Substitutions in an antibody Fv against ribosomal protein uS15c

The target is small ribosomal subunit protein uS15c: MIKNLSVRPSLIPREQRGSVESQVCYLTGRIKRLTEHLDLHGRDYSSQRGLWKIVGKRKRLLIYLFKKDRLRYKSLIGQLDMRGPR

The starting Fv, numbered sequentially along each chain: VH: QVQLVQSGAEVRKPGASVTVSCKTSGYTFTDHPKVWVRQAPGQGLEWMGVISPSEGSSYFAQKFKGRVTLTRDTSTSTVFMELSSLRSDDTAIYYCARQLRVIIPGHFIFVIDFWGQGTLVTVSS VL: DIVMTQSPLSLPVTPGEAASISCRSSQSLENGNGLNFVDWYLQKPGQSPQLLIYLASNRNTGVPHRFSGSGSGTEFTLKISRVEAEDVGVYYCMQSLDDPTFGQGTKVEIK

Predicted starting complex, target first:
């Protein structure tokens, strides 16, 4: 039975309860709106770069949540109907 | 099964307007934009524009600005293309098609993957 | 607008032989990350266009492996390794780097 789950708090930001979920929801809304803009204006490369920056930020927050609290992660993914980092 | 089914052939006189409908099924209508492409007899393909079905906003090729209107009805999963001030050189087969996003990290890419059967619009005196 | 120029415009082929269609763009279709914004379509007689190849070299689902795409920058090629009777029709390249534009088409027919 493996009991040594090593957590390195200095590499993972401490967050207040629910703040990760709020940031992910906000970023998800922005991602949706920017994706719809780019569906019409695919040549807007400034917006494309902006999209991939916020996709990366959301991914890092989801990885953090997955490692920190599996139940909160599953609840958030279900609420947003998306697949996470696994 | 993704399907796009278009309305039947139309005949119009110069100066009139025409509306072509395109009913979609087999996927979530609001997830994917719809494009319109036309093909004059014996000619190649010409992209006309695109509509976002969730917001109803549109973007058109410069050649068609001011004459083409794209609308949608989310309750029936249908998009509509209206072309006004018709001329004889607007005689063509008009296709609706699905714009699918291809997700590659760092890139925003789309393809036109499923096409309707086409609608012949004939403009003649 | 980006101009797409196909050659040949007519390509009679013998069944079982290879066919090659070229498409040249008026400017580079590479976005600087190695992706080339060229798609290939086949329009069989009496049918709607169907997607064969996207991003220069990726086969669409259900497209036979005898179809392959290649090229970069301003020059692109669609190859059919062994032409079959069902491959007849008009082939179009399309760029999607900017507002989409199509080549003039290449009519492939059995001689």
């Amino acid at each position: 039975m493996i009991k040594n789950l090593s957590v390195r708090p200095s590499l993972i930001p401490r967050e207040q309860r629910g703040s990760v979920e709020s940031q992910v929801c906000y970023l998800t809304g922005r991602i949706k709106r920017l994706t719809e803009h780019l569906d019409l204006h695919g040549r807007d490369y400034s917006s494309q770069r902006g999209l991939w920056k916020i996709v990366g930020k959301r991914k890092r927050l989801l990885i953090y949540l997955f490692k920190k609290d599996r139940l909160r992660y599953k609840s958030l993914i279900g609420q947003l109907d998306m697949r996470g980092p696994r | 099964q993704v399907q796009l089914v278009q309305s039947g052939a139309e005949v119009r006189k110069p100066g009139a307007s025409v509306t072509v409908s395109c009913k979609t099924s087999g996927y979530t209508f609001t997830d994917h934009p719809k494009v319109w492409v036309r093909q004059a007899p014996g000619q190649g393909l010409e992209w006309m524009g695109v509509i976002s079905p969730s917001e109803g906003s549109s973007y058109f090729a410069q050649k068609f600005k001011g004459r083409v209107t794209l609308t949608r009805d989310t309750s029936t999963s249908t998009v509509f293309m209206e072309l006004s001030s018709l001329r004889s050189d607007d005689t063509a087969i008009y296709y609706c098609a699905r714009q699918l996003r291809v997700i590659i990290p760092g890139h925003f890419i789309f393809v036109i993957d499923f096409w309707g059967q086409g609608t012949l619009v004939t403009v003649s005196s | 607008d980006i101009v797409m120029t196909q050659s040949p415009l007519s390509l009679p082929v013998t069944p079982g032989e290879a066919a090659s269609i070229s498409c040249r763009s008026s400017q580079s279709l590479e976005n600087g990350n190695g992706l080339n914004f060229v798609d290939w379509y086949l329009q069989k007689p009496g049918q709607s266009p169907q997607l064969l190849i996207y991003l220069a070299s990726n086969r669409n689902t259900g497209v036979p492996h005898r179809f392959s795409g290649s090229g970069s920058g301003t020059e692109f090629t669609l190859k059919i390794s062994r032409v079959e009777a069902e491959d007849v029709g008009v082939y179009y390249c399309m760029q999607s780097l900017d507002d989409p534009t199509f080549g003039q088409g290449t009519k492939v027919e059995i001689k």

All structures here, and the binding verdicts drawn from them, are computed rather than measured.

1. Problem: Should heavy S57V with heavy S58T be considered a downgrade from the starting design? Solution: Yes, a predicted downgrade. Both CDR-H2 serines originally graze target L40. The variant cannot be placed reliably on the target, so contacts cannot tell us which substitution is responsible.

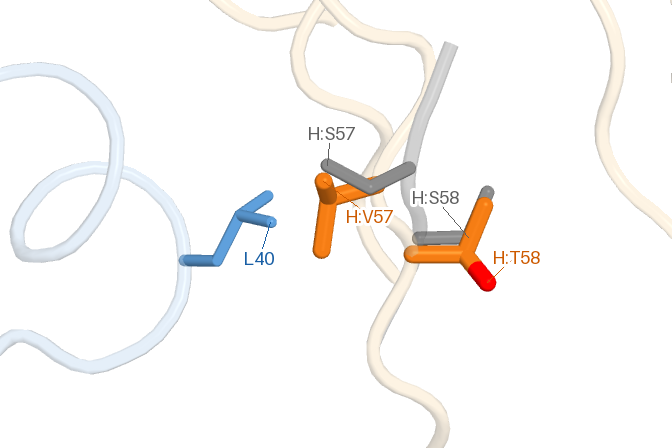
Heavy S57V and S58T near target L40, laid onto the earlier pose, with old side chains gray, new ones orange and target residues blue. The close-ups each come from a single predicted structure, whose polar contacts are dashed; only those that persist from model to model count as bonds in the text.

2. Problem: Does heavy F108L do anything to binding? Solution: Yes, it strengthens predicted binding, and we keep it. In CDR-H3, phenylalanine lies against target T35, L38, D39, Q48 and L51. Leucine still meets target T35, L38 and L51, and its backbone hydrogen-bonds to target Q48, while target D39 gains a bond from heavy S52. The smaller hydrophobic side chain may fit these helices more comfortably.

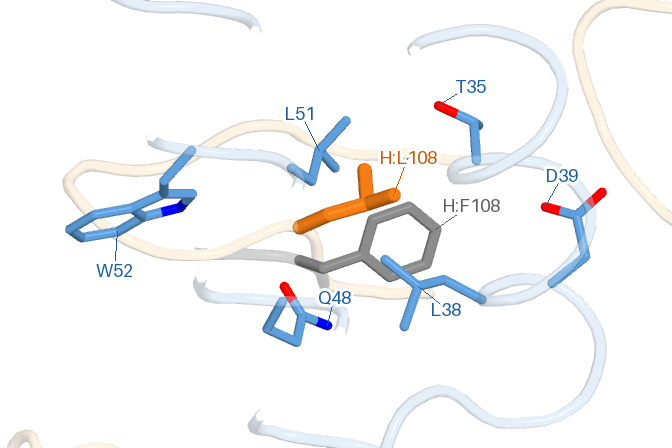
Heavy F108L among target T35, L38, D39, Q48 and L51.

3. Problem: Evaluate heavy S58T alone: better binder, worse binder, or equivalent? Solution: A better binder by prediction, and it carries forward. Threonine, like serine, only brushes target L40. Elsewhere, heavy I103 settles against target W52, a gain the local contacts do not explain. Suspicion for the first variant's loss now falls on heavy S57V.

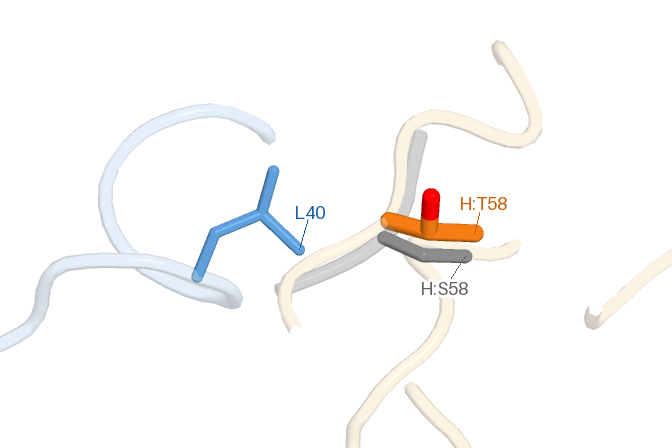
Heavy S58T beside target L40.

4. Problem: Is light N33R with light D99K a downgrade from the best design so far? Solution: Yes, a computed downgrade. Light position 33, in CDR-L1, makes no lasting contact either way, while lysine at light 99 loses aspartate's faint contact with target R43. Added positive charge near that arginine is plausibly unfavorable, though neither substitution is isolated.

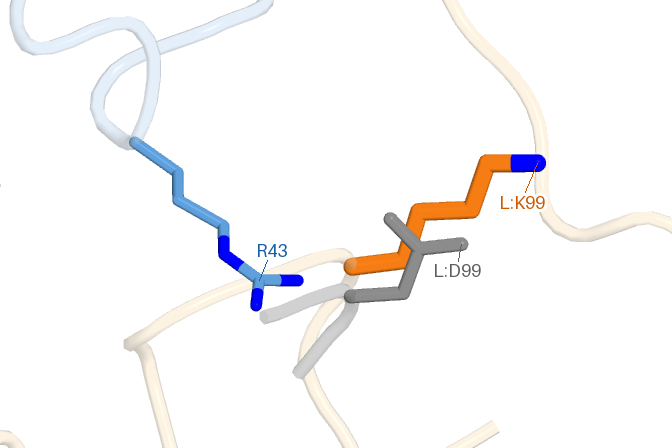
Light D99K beside target R43.

5. Problem: Do heavy Q99K and light L97Y affect binding at all? Solution: Yes, they strengthen it in the model, and both stay. Lysine preserves glutamine's hydrogen bond to the backbone of target D39, and its charge may suit that acidic residue. In CDR-L3, tyrosine skims target R43 and Y45, where leucine reaches only the arginine. We cannot divide the credit.

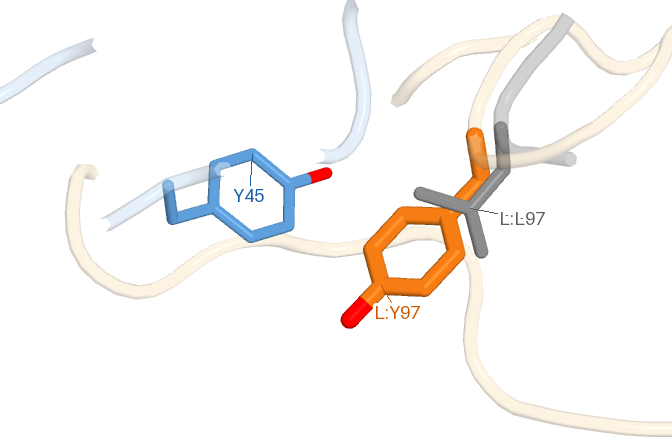
Light L97Y beside target Y45.

6. Problem: Consider heavy P33Q, V50I and G106K with light Y97D: better, worse, or equivalent? Solution: A far worse predicted binder, with no dependable pose. Beforehand, heavy P33 and V50 rest on target D39 and L40 respectively, heavy G106 grazes target W52, and light Y97 skims target R43 and Y45. Larger heavy-chain residues might crowd this surface.

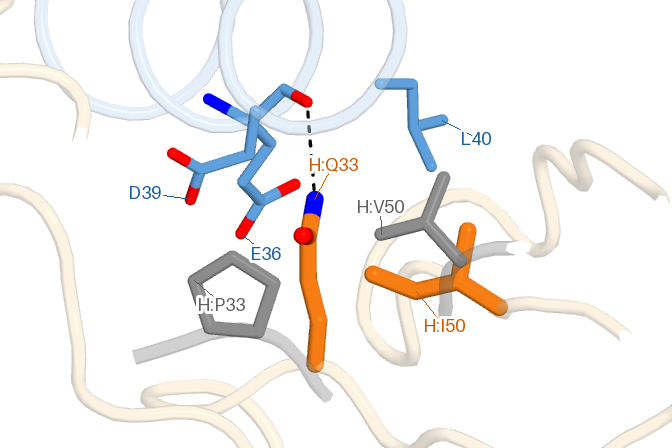
Heavy P33Q and V50I near target E36, D39 and L40.

7. Problem: Should we count heavy P33A as a downgrade? Solution: Yes, a large one in the prediction. Alanine still touches target D39, but heavy S52 leaves that residue to hydrogen-bond with target E36, which also gains a backbone-mediated bond with heavy S54. Proline's rigid ring may support the shape of CDR-H1 and its fit against the helix.

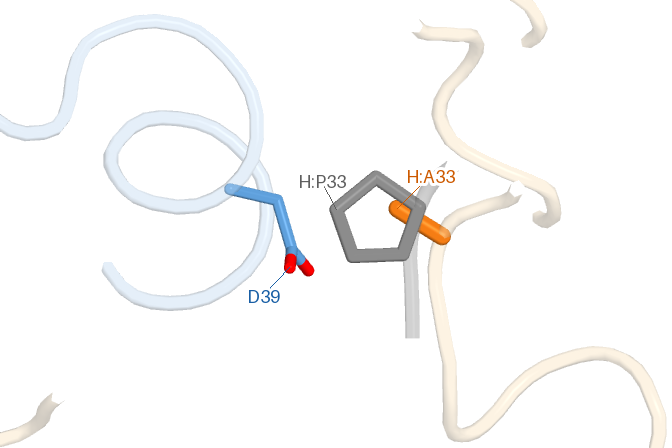
Heavy P33A beside target D39.

8. Problem: Does heavy E55T make any difference? Solution: Yes, it weakens predicted binding. Threonine stays against target E36 and removes a close pairing of negative charges, which sounds helpful. Yet heavy S52 loses its hold on target D39, and heavy Y59 comes away from target L40. These losses along CDR-H2 may outweigh the relief.

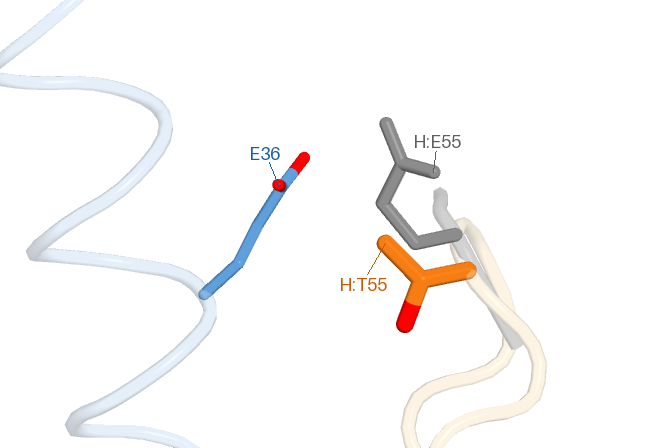
Heavy E55T beside target E36.

9. Problem: Evaluate heavy P33N, I104M and G106L with light D98Q: better, worse, or equivalent? Solution: Much worse, as modelled. The variant removes the proline resting on target D39 and the aspartate salt-bridged to target R43, both plausible costs. Heavy I104 and G106 have little or no contact to lose. Without a trustworthy pose, the cause stays open.

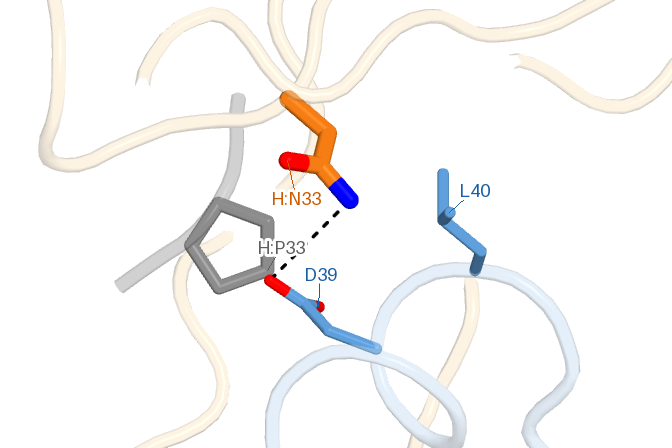
Heavy P33N near target D39 and L40.

10. Problem: Do heavy S54L, H107L and F110H with light N31D amount to a downgrade? Solution: No, a predicted upgrade, and all four join the best design so far. Heavy L54 lies against target K32 and E36, which serine hardly reaches, and heavy L107 adds target Y45 to the existing contact with target Q48. Heavy H110 gives up target L38 but hydrogen-bonds to target D39, while light D31 adds a hydrogen bond to target Y45. Heavy S52 switches from target D39 to E36, and light D98 loses its packing against target R43. Better-matched polar partners and broader leucine contacts may both help, but no substitution can be singled out.

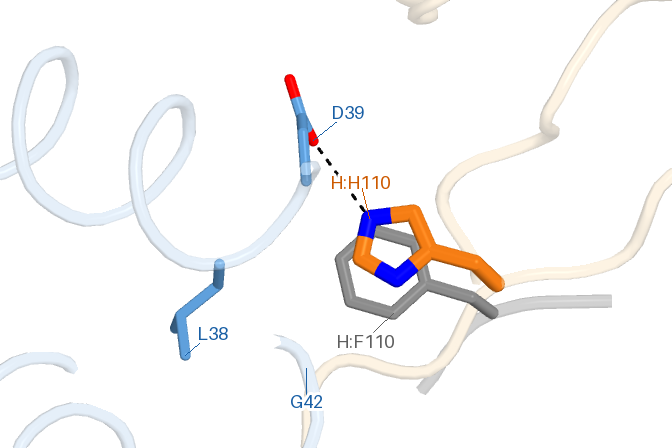
Heavy F110H near target L38, D39 and G42.

11. Problem: Do heavy S57D, R101T, I103L and L107F change binding? Solution: Yes, they are expected to weaken it greatly, and no convincing pose emerges. Threonine cannot reproduce the salt bridges from heavy R101 to target E36 and D39, making it a natural suspect. However, the side chains meeting target W52, Y45 and Q48 change too.

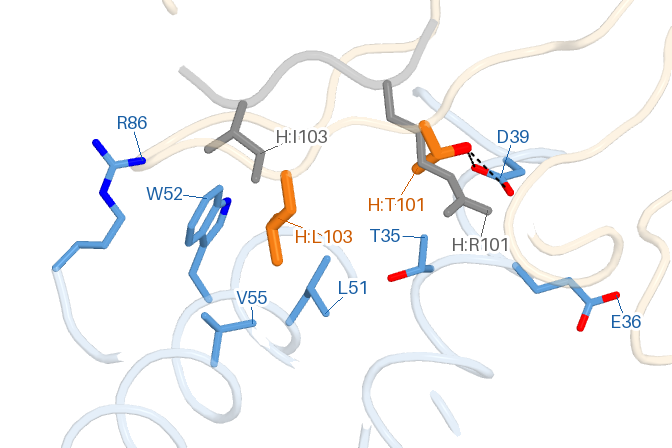
Heavy R101T and I103L near target T35, E36, D39 and W52.

12. Problem: How does heavy L54F with heavy E55Q compare: better, worse, or equivalent? Solution: About equivalent by prediction, so neither is adopted. Phenylalanine covers target K32 and E36 as leucine does. Glutamine keeps the backbone-mediated bond with target E36 and removes the like-charge pairing. Together, extra bulk and neutrality bring no evident benefit.

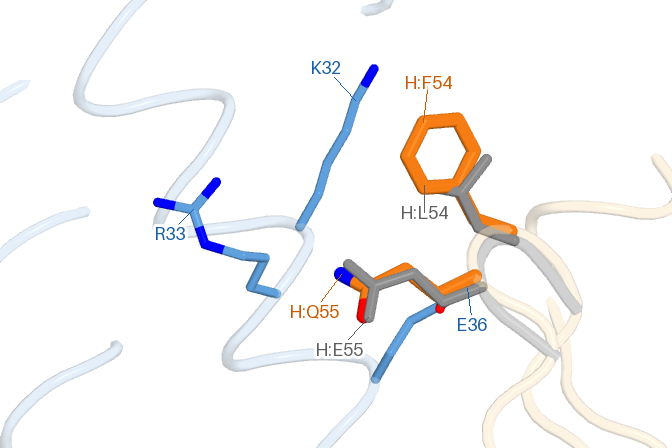
Heavy L54F and E55Q near target K32, R33 and E36.

13. Problem: With heavy L54 now its neighbor, is heavy E55T a downgrade? Solution: Yes, a large computed downgrade. Threonine and heavy S57 both hydrogen-bond to target E36, but heavy S52 and L54 lose their bonds to it, and the leucine leaves target K32. Threonine, branched close to the backbone, may again be disturbing the loop.

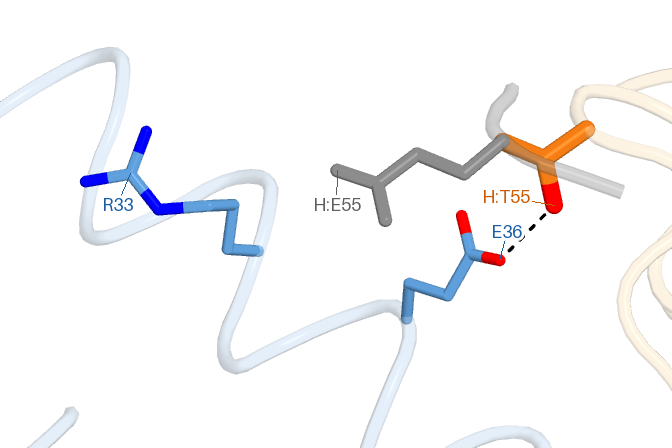
Heavy E55T near target R33 and E36.

14. Problem: Does heavy S57D alone do anything? Solution: Not really, it is predicted to be neutral, and we retain serine. Either residue just brushes target L40, and although heavy E55 no longer sits so near the charge of target E36, no gain follows. This substitution alone therefore seems unable to explain variant 11.

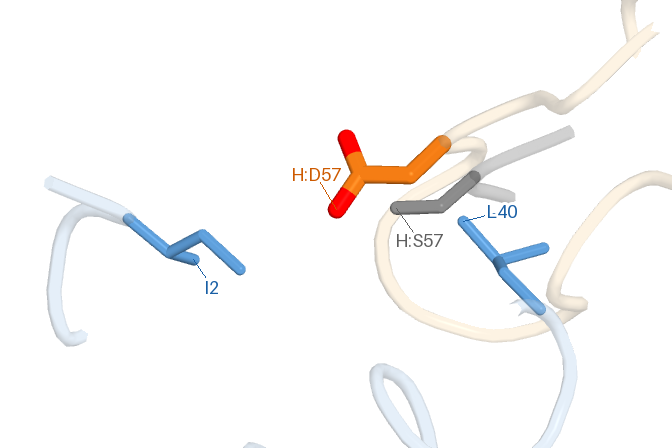
Heavy S57D near target I2 and L40.

15. Problem: Weigh heavy P33H, S52H, K99R and H110R: better, worse, or equivalent? Solution: Far worse in the prediction. All four original residues engage target E36 or D39, and every replacement is larger. Crowding could override any attraction between the arginines and these acids, although the pose is too uncertain to check.

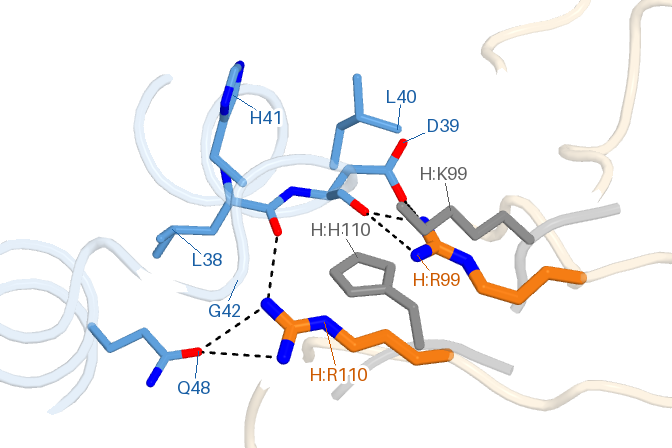
Heavy H110R and K99R near target L38, D39, L40 and Q48.

16. Problem: Should heavy S52G with heavy E55T be called a downgrade? Solution: Yes, a modelled downgrade. Threonine adds a hydrogen bond to target E36, but glycine lacks the hydroxyl for serine's bond to it. That glutamate also loses its packing with heavy L54 and its salt bridge with heavy R101. The new bond apparently cannot repay these losses.

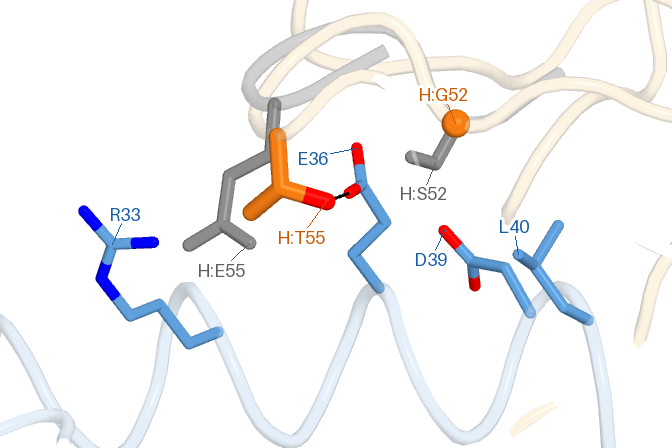
Heavy E55T and S52G near target R33, E36, D39 and L40.

17. Problem: Do heavy R101Y and G106R alter binding? Solution: Yes, they sharply weaken predicted binding, leaving no reliable pose. Tyrosine removes the charge paired with target E36 and D39, while arginine replaces a glycine whose backbone bonds to target W52. Lost salt bridges or a distorted CDR-H3 could each be responsible.

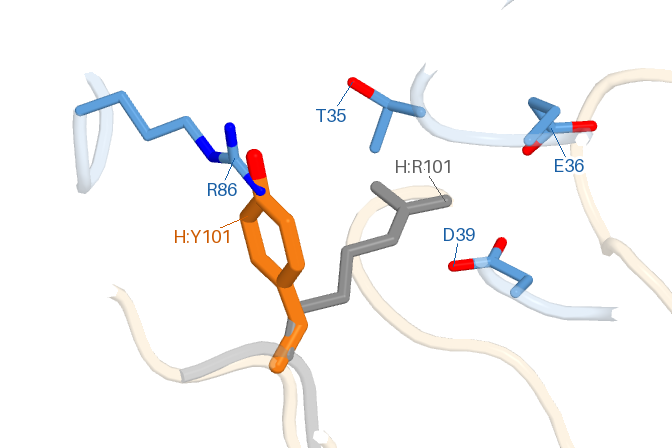
Heavy R101Y laid onto the earlier pose, near target T35, E36, D39 and R86.

The best design overall is variant 10, predicted to bind far better than the start, with a confidently modelled interface. It carries heavy S54L, S58T, Q99K, H107L, F108L and F110H, plus light N31D and L97Y: VH: QVQLVQSGAEVRKPGASVTVSCKTSGYTFTDHPKVWVRQAPGQGLEWMGVISPLEGSTYFAQKFKGRVTLTRDTSTSTVFMELSSLRSDDTAIYYCARKLRVIIPGLLIHVIDFWGQGTLVTVSS VL: DIVMTQSPLSLPVTPGEAASISCRSSQSLEDGNGLNFVDWYLQKPGQSPQLLIYLASNRNTGVPHRFSGSGSGTEFTLKISRVEAEDVGVYYCMQSYDDPTFGQGTKVEIK

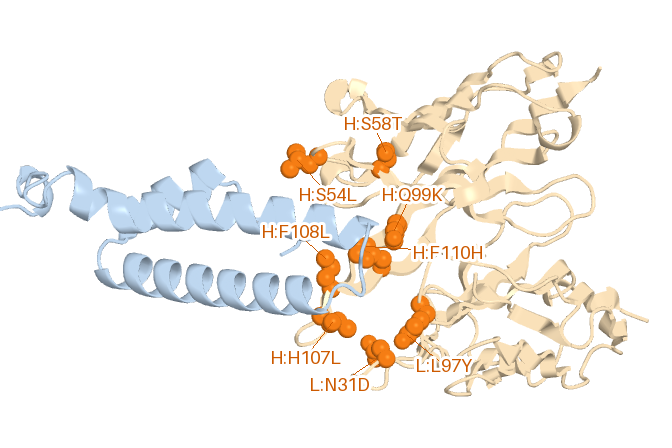
The final complex, with the target pale blue, the binder pale orange and substituted side chains as orange spheres.

What, then, does this target want? Around target E36 and D39, the predictions favor positive charge at heavy R101 and hydrogen-bond donors at heavy S52, K99 and H110, with proline at heavy 33. They favor aliphatic side chains alongside: heavy V50 on target L40, heavy L54 on target K32, heavy I103 on target W52, heavy L107 on target Y45 and Q48, and heavy L108 on target T35 and L38. Polar light D31 and aromatic light Y97 hydrogen-bond to target Y45 and R43 respectively in the final model.

The predictions argue against alanine at heavy 33, phenylalanine at heavy 108, and threonine at heavy 55, despite the apparent charge conflict it removes. Less certainly, since the evidence comes from combined substitutions, they discourage removing heavy R101, enlarging heavy G106, crowding target D39, and replacing the light-chain aspartates near target R43.